The target is a response regulator receiver protein from Alphaproteobacteria, possibly a single domain of it.

Target sequence: MRLERLAYVDDDPDIREIARFALVELGGLDVRCWSGGAAFLAAAHDAWMPQMVLLDLGMPGLSGAEVVAAMRRDPTLRTVPVLVLTAVPDPARAVEGLGGVAGWLAKPFDPLRLAAAVRAVWVGREAQ

Starting minibinder: SAIEEFREDMEEIAPEEYEEWVAEGIEEEEFEEEIEEAYEVVLEYAEERREELEESGEEEEMEALFARLVRIFWLILKYYLRGALNQ

Backbone model:
């Protein structure tokens, strides 16, 4: 199955607009954005179900671990892979506490290459 | 050049963002190659959308689209600068 629907969760409105351009306009993905983990979790995922969630770790409010844990308890979201965006010096260590995310991408990301990077993670998951 | 064209577009379309750029003291020649490559992508995308809007009869929306794209490009530059400063 090809990646088509991507949720993007980031509290920075400028970065959301950059990501939307990179993923929708350049990448051809169907992307919906949320300004925080709580907003994402509160949204109805009935008619539009993300195939992957791109989650910024630098958000205030719910931590990345809390968002992932909440997704795993939700019958509709529990199998949805999470790809983490992070600017921390040791991203591998930062994601260890999240309980099995699909991977991570560094911030700042290259808008010209973001869609390809996300698709590469998606394809790598399907090969398993 | 794409840099001179971007500067003129930004000053006209997004003057408040342009003033922010000037105030930050950004040396545009530091990013000349990156700016030129990235703005060419923006201009190419704008031309493709212009053709689509002409086919659908929505040509009057092109000015708003171009303004949005110039603003997005400014956001990309600002994002790169913030990322570089965080390194």
């Amino acid at each position: 199955m090809r990646l088509e629907r991507l949720a993007y969760v980031d509290d920075d409105p400028d970065i959301r607009e950059i990501a939307r351009f990179a993923l929708v306009e350049l990448g051809g993905l169907d992307v919906r954005c949320w300004s925080g983990g709580a907003a994402f979790l509160a949204a109805a995922h009935d008619a539009w179900m993300p195939q992957m969630v791109l989650l910024d770790l630098g958000m205030p409010g719910l931590s990345g671990a809390e968002v992932v844990a909440a997704m795993r308890r939700d019958p509709t979201l529990r199998t949805v892979p999470v790809l983490v965006l992070t600017a921390v010096p040791d991203p591998a260590r930062a994601v260890e506490g999240l309980g099995g995310v699909a991977g991570w991408l560094a911030k700042p990301f290259d808008p010209l290459r973001l869609a390809a990077a996300v698709r590469a993670v998606w394809v790598g998951r399907e090969a398993q | 050049s794409a840099i001179e064209e971007f500067r003129e577009d930004m000053e006209e379309i997004a003057p408040e963002e342009y003033e922010e750029w000037v105030a930050e003291g950004i040396e545009e020649e530091e990013f000349e190659e990156e700016i030129e490559e990235a703005y060419e992508v923006v201009l190419e995308y704008a031309e493709e959308r212009r053709e689509e809007l002409e086919e659908s009869g929505e040509e009057e929306e092109m000015e708003a689209l171009f303004a949005r794209l110039v603003r997005i490009f400014w956001l990309i530059l600002k994002y790169y600068l913030r990322g570089a400063l965080n390194q």

Every structure and binding effect described here comes from computation, with nothing measured.

## Design 1: position 83

Should glycine 83 to alanine, in the binder's fourth helix, go into the affinity-maturation round?

Prediction: Yes; it seems to boost binding.

Gly83 only grazes the target's Pro108, whereas alanine's methyl group packs against it. Alanine also favors a helix, and either effect could help, though several contacts elsewhere rearrange too. This design becomes the template.

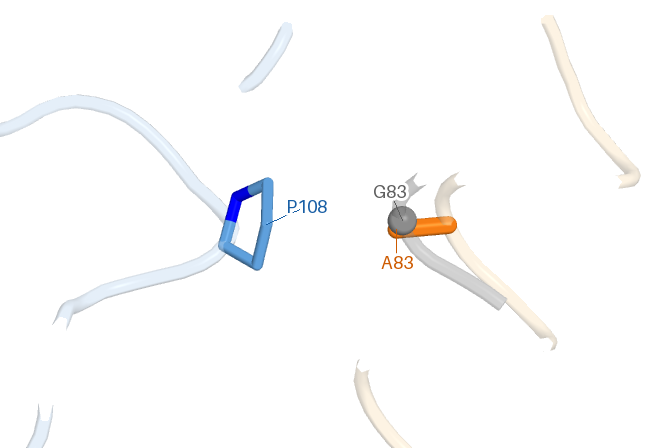
Glycine 83 to alanine beside Pro108, with the old side chain gray, the new one orange and target residues blue. Each close-up shows one of several predicted models, with close polar atoms joined by dashes; the text goes by what most predictions agree on, which may be fewer bonds.

## Design 2: positions 10, 38 and 41

Do methionine 10 to leucine, alanine 38 to valine and valine 41 to alanine together make the binder hold the target better?

Prediction: Yes, computed binding goes up.

In the binder's third helix, Val38 reaches the target's Leu112, which Ala38 does not. Ala41 keeps Leu112 but gives up the target's Phe21 and Pro111, while binder Val42 and Leu69 take up packing on Phe21. Position 10, in the first helix, has no lasting target contact either way. The nonpolar surfaces may fit better, but no single substitution can take the credit. All three enter the template.

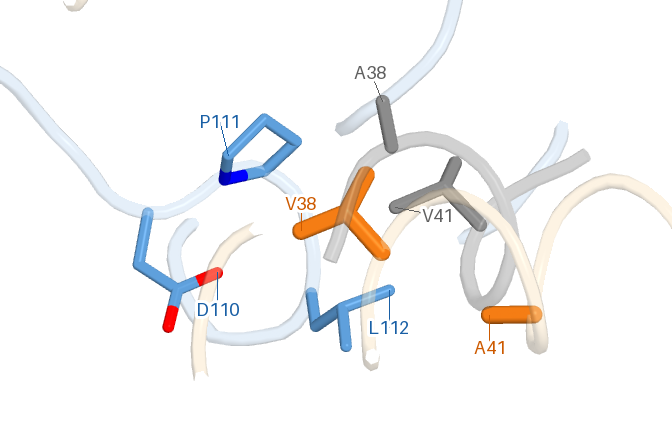
Alanine 38 to valine and valine 41 to alanine near the target's Asp110, Pro111 and Leu112, with the old binder laid onto the new pose.

## Design 3: position 71

True or false: arginine 71 to histidine, in the fourth helix, strengthens binding.

Prediction: False; binding is expected to weaken.

The template's Arg71 has no stable partner on the target, while His71 hydrogen-bonds to the target's Glu17. That gain does not explain the result, although losing a positive charge near an acidic surface might. Arg71 stays.

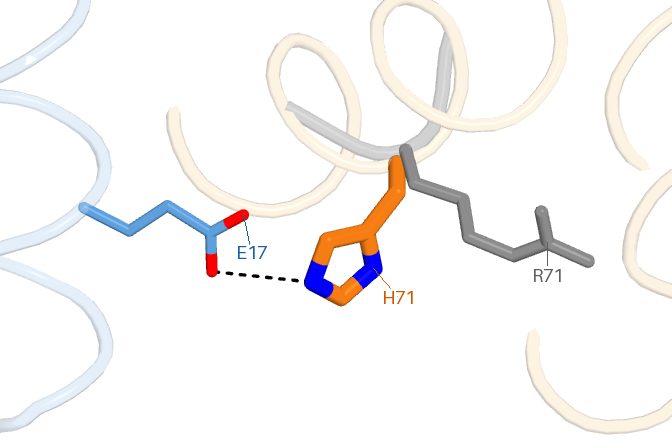
Arginine 71 to histidine beside the target's Glu17.

## Design 4: position 45

What does tyrosine 45 to valine, in the third helix, do to the strength of the complex?

Prediction: It weakens the modelled complex greatly.

Tyr45 lies against the target's Phe21, Glu25 and Leu26 and hydrogen-bonds to Glu25. Valine still touches the first two but loses Leu26 and the hydrogen bond. A new salt bridge from binder Arg49 to Glu25 apparently cannot compensate, and the template keeps tyrosine.

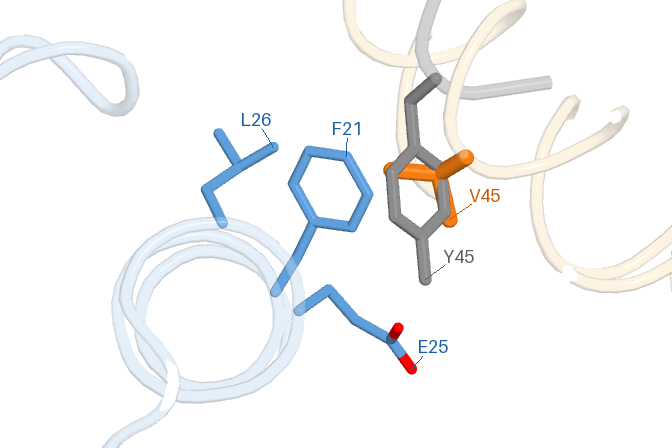
Tyrosine 45 to valine beside the target's Phe21, Glu25 and Leu26.

## Design 5: position 48

Is glutamate 48 to arginine, in the third helix, harmful or helpful to the complex?

Prediction: Harmful to computed binding.

Neither side chain makes lasting contact with the target. Elsewhere, binder Arg82 loses its salt bridge to the target's Asp12, but the contacts do not show why. The template is unchanged.

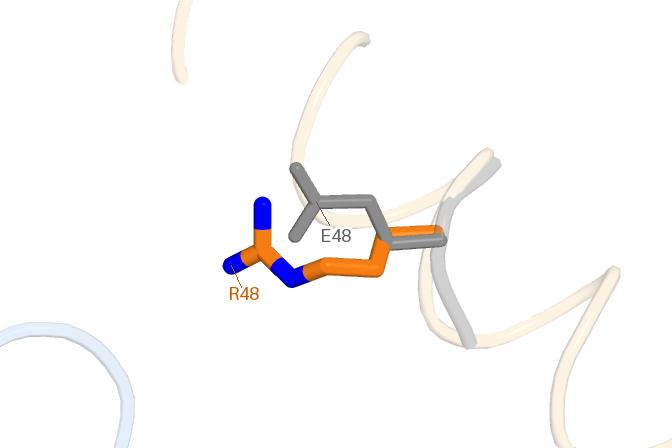
Glutamate 48 to arginine, with no target residue near enough to draw.

## Design 6: position 72

Should isoleucine 72 to tyrosine, in the fourth helix, go forward into affinity maturation?

Prediction: No; it seems to undermine binding severely.

Ile72 rests against the target's Phe21. With tyrosine, no reliable bound arrangement emerges, so its contacts cannot be read. Perhaps the larger ring has no room here. Isoleucine stays.

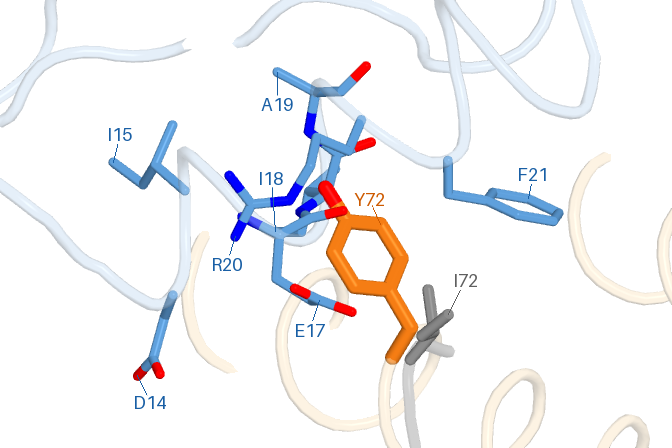
Isoleucine 72 to tyrosine, laid onto the template's pose, near target residues including Glu17, Ile18 and Phe21.

## Design 7: position 38

Does valine 38 to threonine make the binder grip the target better?

Prediction: No, computed binding stays about the same.

Both side chains sit against the target's Leu112, and binder Arg68 gains a salt bridge to the target's Glu17. Threonine shares valine's branched shape, which probably explains why its hydroxyl is tolerated. The template retains valine.

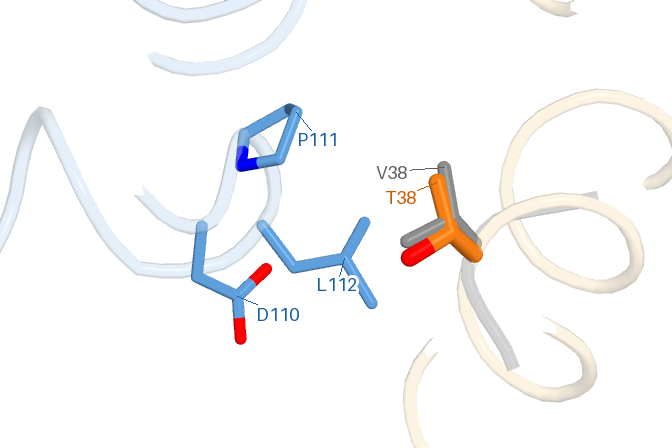
Valine 38 to threonine near the target's Asp110, Pro111 and Leu112.

## Design 8: positions 37, 75 and 83

True or false: combining glutamate 37 to aspartate, leucine 75 to isoleucine and alanine 83 to isoleucine strengthens binding.

Prediction: False; modelled binding gets much weaker.

In the fourth helix, Leu75 covers the target's Asp14, Glu17 and Ile18, but isoleucine misses Glu17. Ile83 still meets the target's Pro108, and Asp37, in the third helix, only brushes its Leu112. Binder Tyr79 loses both its packing and its hydrogen bond with the target's Phe109. The new isoleucines may disturb how the helix seats, but the three effects cannot be separated. None is kept.

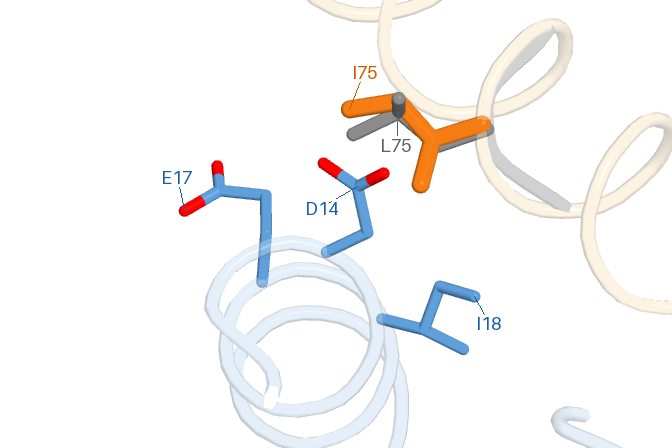
Leucine 75 to isoleucine beside the target's Asp14, Glu17 and Ile18.

## Design 9: position 45

What does tyrosine 45 to alanine do to the strength of the complex?

Prediction: It sharply lowers the expected strength.

Alanine scarcely reaches the target's Phe21 and Leu26 and cannot hydrogen-bond to its Glu25. Taken with valine, this suggests that the site needs tyrosine's reach, its hydroxyl or both. Tyr45 remains.

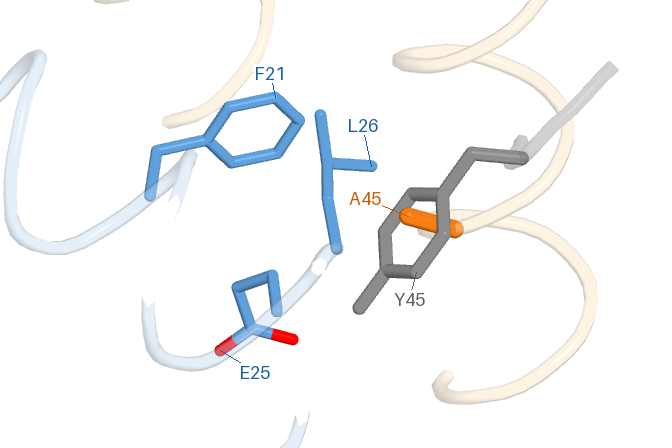
Tyrosine 45 to alanine beside the target's Phe21, Glu25 and Leu26.

## Design 10: position 79

Is tyrosine 79 to isoleucine, in the fourth helix, harmful or helpful?

Prediction: Very harmful to modelled binding.

Tyr79 fits among the target's Ile15, Ile18, Pro108 and Phe109 and hydrogen-bonds to the Phe109 backbone. Isoleucine only skims the first three and has no hydroxyl. Nonpolar character alone appears insufficient for this pocket, and tyrosine stays.

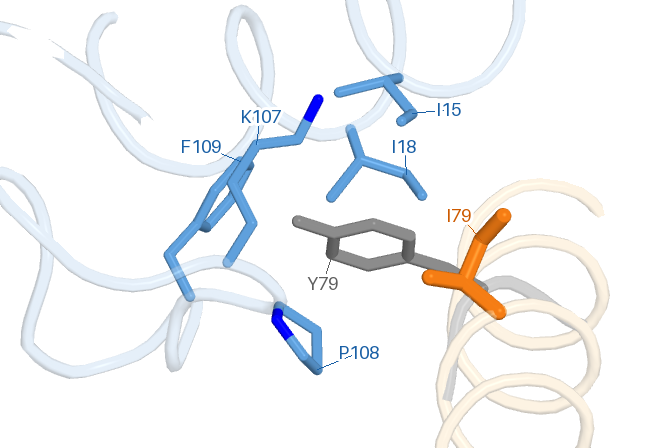
Tyrosine 79 to isoleucine among the target's Ile15, Ile18, Lys107, Pro108 and Phe109.

## Design 11: position 75

Does leucine 75 to alanine belong in the affinity-maturation round?

Prediction: No; it seems to cost a great deal of binding.

Alanine keeps the target's Ile18 but falls short of Asp14 and Glu17, and binder Arg82 loses its bridge to the target's Asp12. Even acidic residues have carbon atoms to pack against, and leucine's length probably lets it use them. The template keeps Leu75.

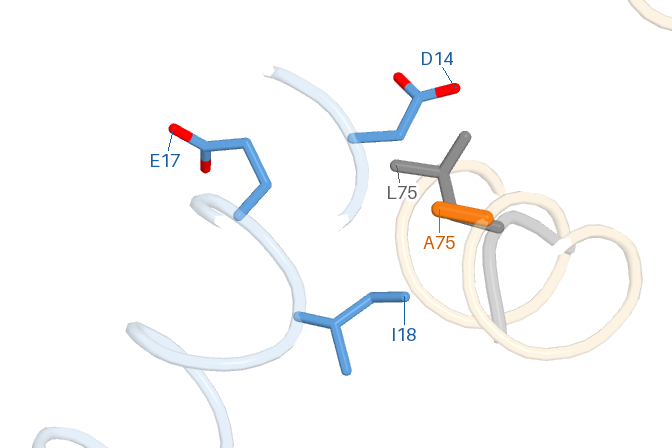
Leucine 75 to alanine beside the target's Asp14, Glu17 and Ile18.

## Design 12: position 37

Does glutamate 37 to glutamine improve binding to the target?

Prediction: No, expected binding hardly moves.

Glu37 makes only glancing contact with the target's Leu112 and Arg113, and glutamine with Leu112 alone. The charge seems to matter little at this edge of the interface. The template stands.

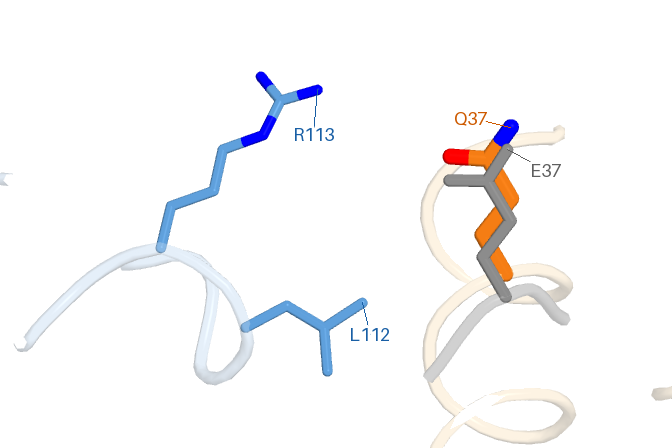
Glutamate 37 to glutamine near the target's Leu112 and Arg113.

## Design 13: positions 38, 79 and 80

True or false: valine 38 to glutamate, tyrosine 79 to lysine and tyrosine 80 to serine together strengthen binding.

Prediction: False; computed binding falls steeply.

Glu38 trades packing on the target's Leu112 for a position near its Asp110, where like charges may repel. Lys79 forms a salt bridge with the target's Asp12 but leaves Ile18, Pro108 and Phe109. In the same helix, Ser80 loses tyrosine's contact with the target's Pro111 and its hydrogen bond to the Phe109 backbone. The binder also shifts on the target. Any of these could contribute, and all three substitutions are dropped.

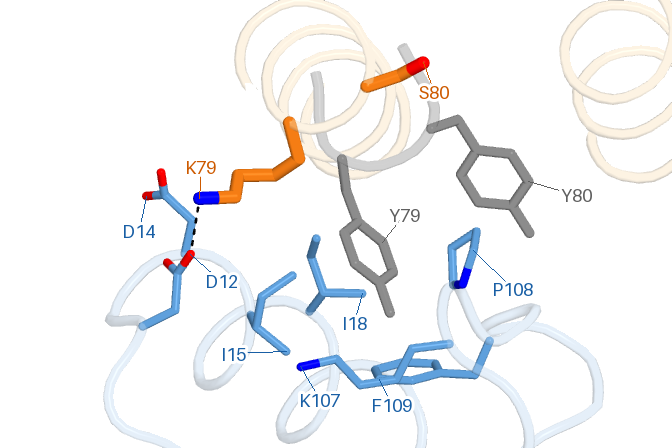
Tyrosine 79 to lysine and tyrosine 80 to serine near target residues including Asp12, Ile15, Pro108 and Phe109.

## Design 14: position 41

What does alanine 41 to glycine do to the strength of the complex?

Prediction: It strengthens the modelled complex.

Ala41 packs against the target's Leu112, which glycine hardly touches, and binder Val38 moves from Leu112 to the target's Pro111. Removing the methyl group may let the third helix settle more comfortably, though the contacts do not establish this. This design becomes the template.

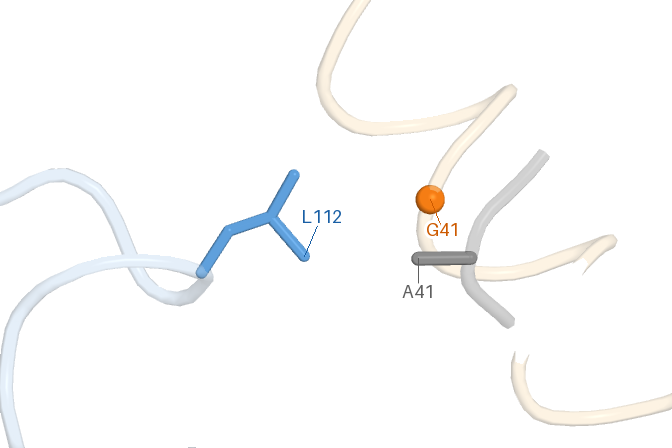
Alanine 41 to glycine beside the target's Leu112.

## Design 15: positions 75, 79 and 82

Are leucine 75 to isoleucine, tyrosine 79 to lysine and arginine 82 to lysine, all in the fourth helix, harmful or helpful together?

Prediction: Very harmful to expected binding.

Ile75 again misses the target's Glu17, and Lys82 loses arginine's salt bridge to its Asp12. Lys79 pairs with both Asp12 and Asp14 on the target but abandons Ile18, Pro108 and Phe109. The new salt bridges apparently cannot offset the combined losses, so the template is unchanged.

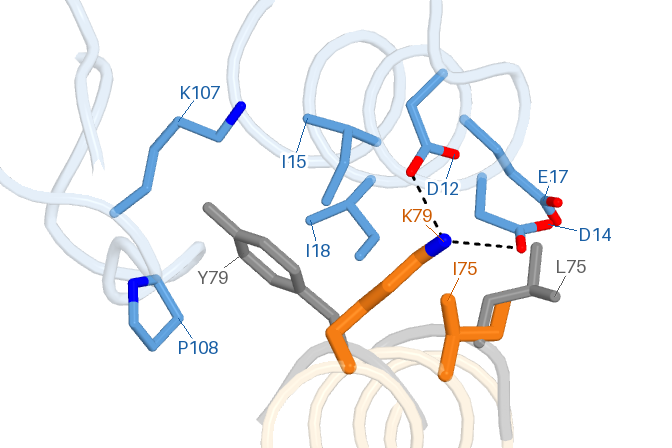
Leucine 75 to isoleucine and tyrosine 79 to lysine near target residues including Asp12, Asp14, Glu17 and Ile18.

## Design 16: position 45

With Gly41 now in the template, should tyrosine 45 to valine go into affinity maturation?

Prediction: No; it seems to reduce binding.

Valine loses the target's Phe21 and the hydrogen bond to its Glu25, keeping only a faint contact with Leu26. The predicted penalty is smaller than on the earlier template, but it points the same way. Tyrosine stays.

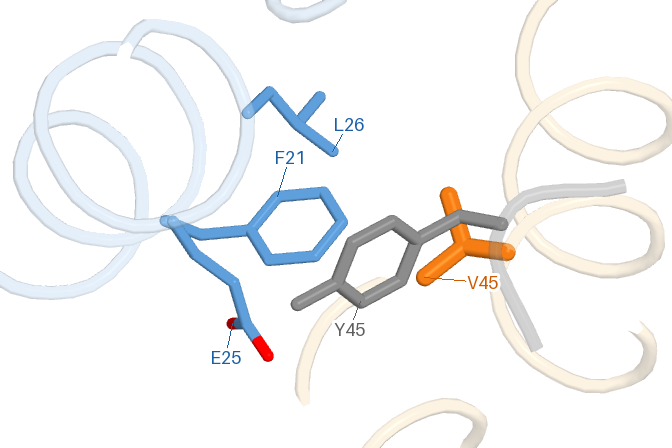
Tyrosine 45 to valine beside the target's Phe21, Glu25 and Leu26.

## Design 17: positions 48, 74 and 80

Do glutamate 48 to arginine, tryptophan 74 to arginine and tyrosine 80 to leucine together make the binder hold on better?

Prediction: No, computed binding is worse.

Position 48 and position 74, in the fourth helix, have no lasting target contact before or after. Leu80 preserves packing on the target's Pro108 but cannot hydrogen-bond to its Phe109 backbone. That loss may matter, but Arg48 alone already lowers predicted binding in design 5, so leucine cannot be singled out. None is kept.

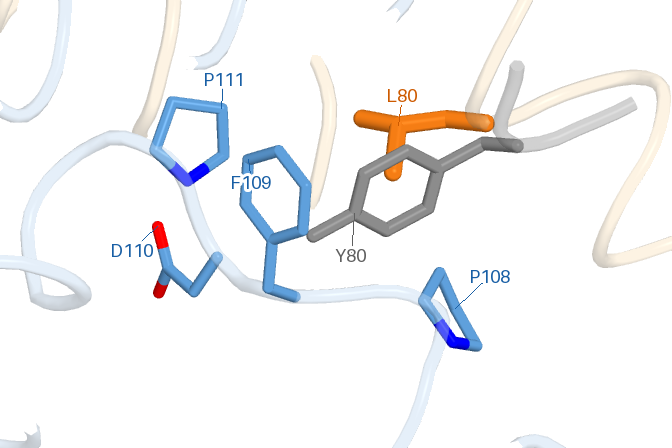
Tyrosine 80 to leucine beside the target's Pro108, Phe109, Asp110 and Pro111.

## What the target wants

The best overall is design 14, which carries Leu10, Val38, Gly41 and Ala83. It has a confidently modelled interface and is predicted to bind far better than the starting minibinder.

Final sequence: SAIEEFREDLEEIAPEEYEEWVAEGIEEEEFEEEIEEVYEGVLEYAEERREELEESGEEEEMEALFARLVRIFWLILKYYLRAALNQ

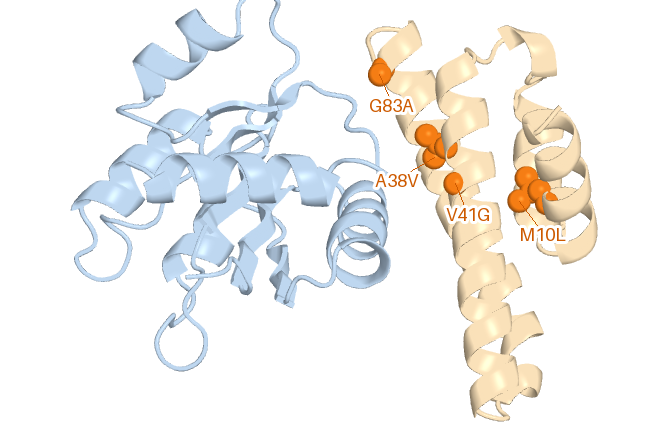
The final complex, with the target pale blue, the binder pale orange and side chains that differ from the start as orange spheres.

The predictions favor two tyrosines that combine packing with a hydrogen bond: binder Tyr45 at the target's Phe21, Leu26 and Glu25, and binder Tyr79 in the pocket of Ile15, Ile18, Pro108 and Phe109. Binder Tyr80 also bonds to the Phe109 backbone, though it is never varied alone.

Aliphatic side chains carry much of the rest. Binder Leu75 spans the target's Asp14, Glu17 and Ile18, Ile76 meets Ile18 and Pro111, and Val42, Leu69 and Ile72 gather around Phe21. Along the target's loop from Pro108 to Leu112, the predictions favor compact binder residues: alanine at 83, glycine at 41 and valine at 38, where threonine does about as well on an earlier template. Binder Arg68 and Arg82 add salt bridges to the target's Glu25 and Asp12.

The predictions argue against shrinking binder positions 45, 75 or 79, and against tyrosine at 72, histidine at 71 or arginine at 48. They also disfavor the combinations that place an acid near the target's Asp110 or exchange aromatic packing for salt bridges.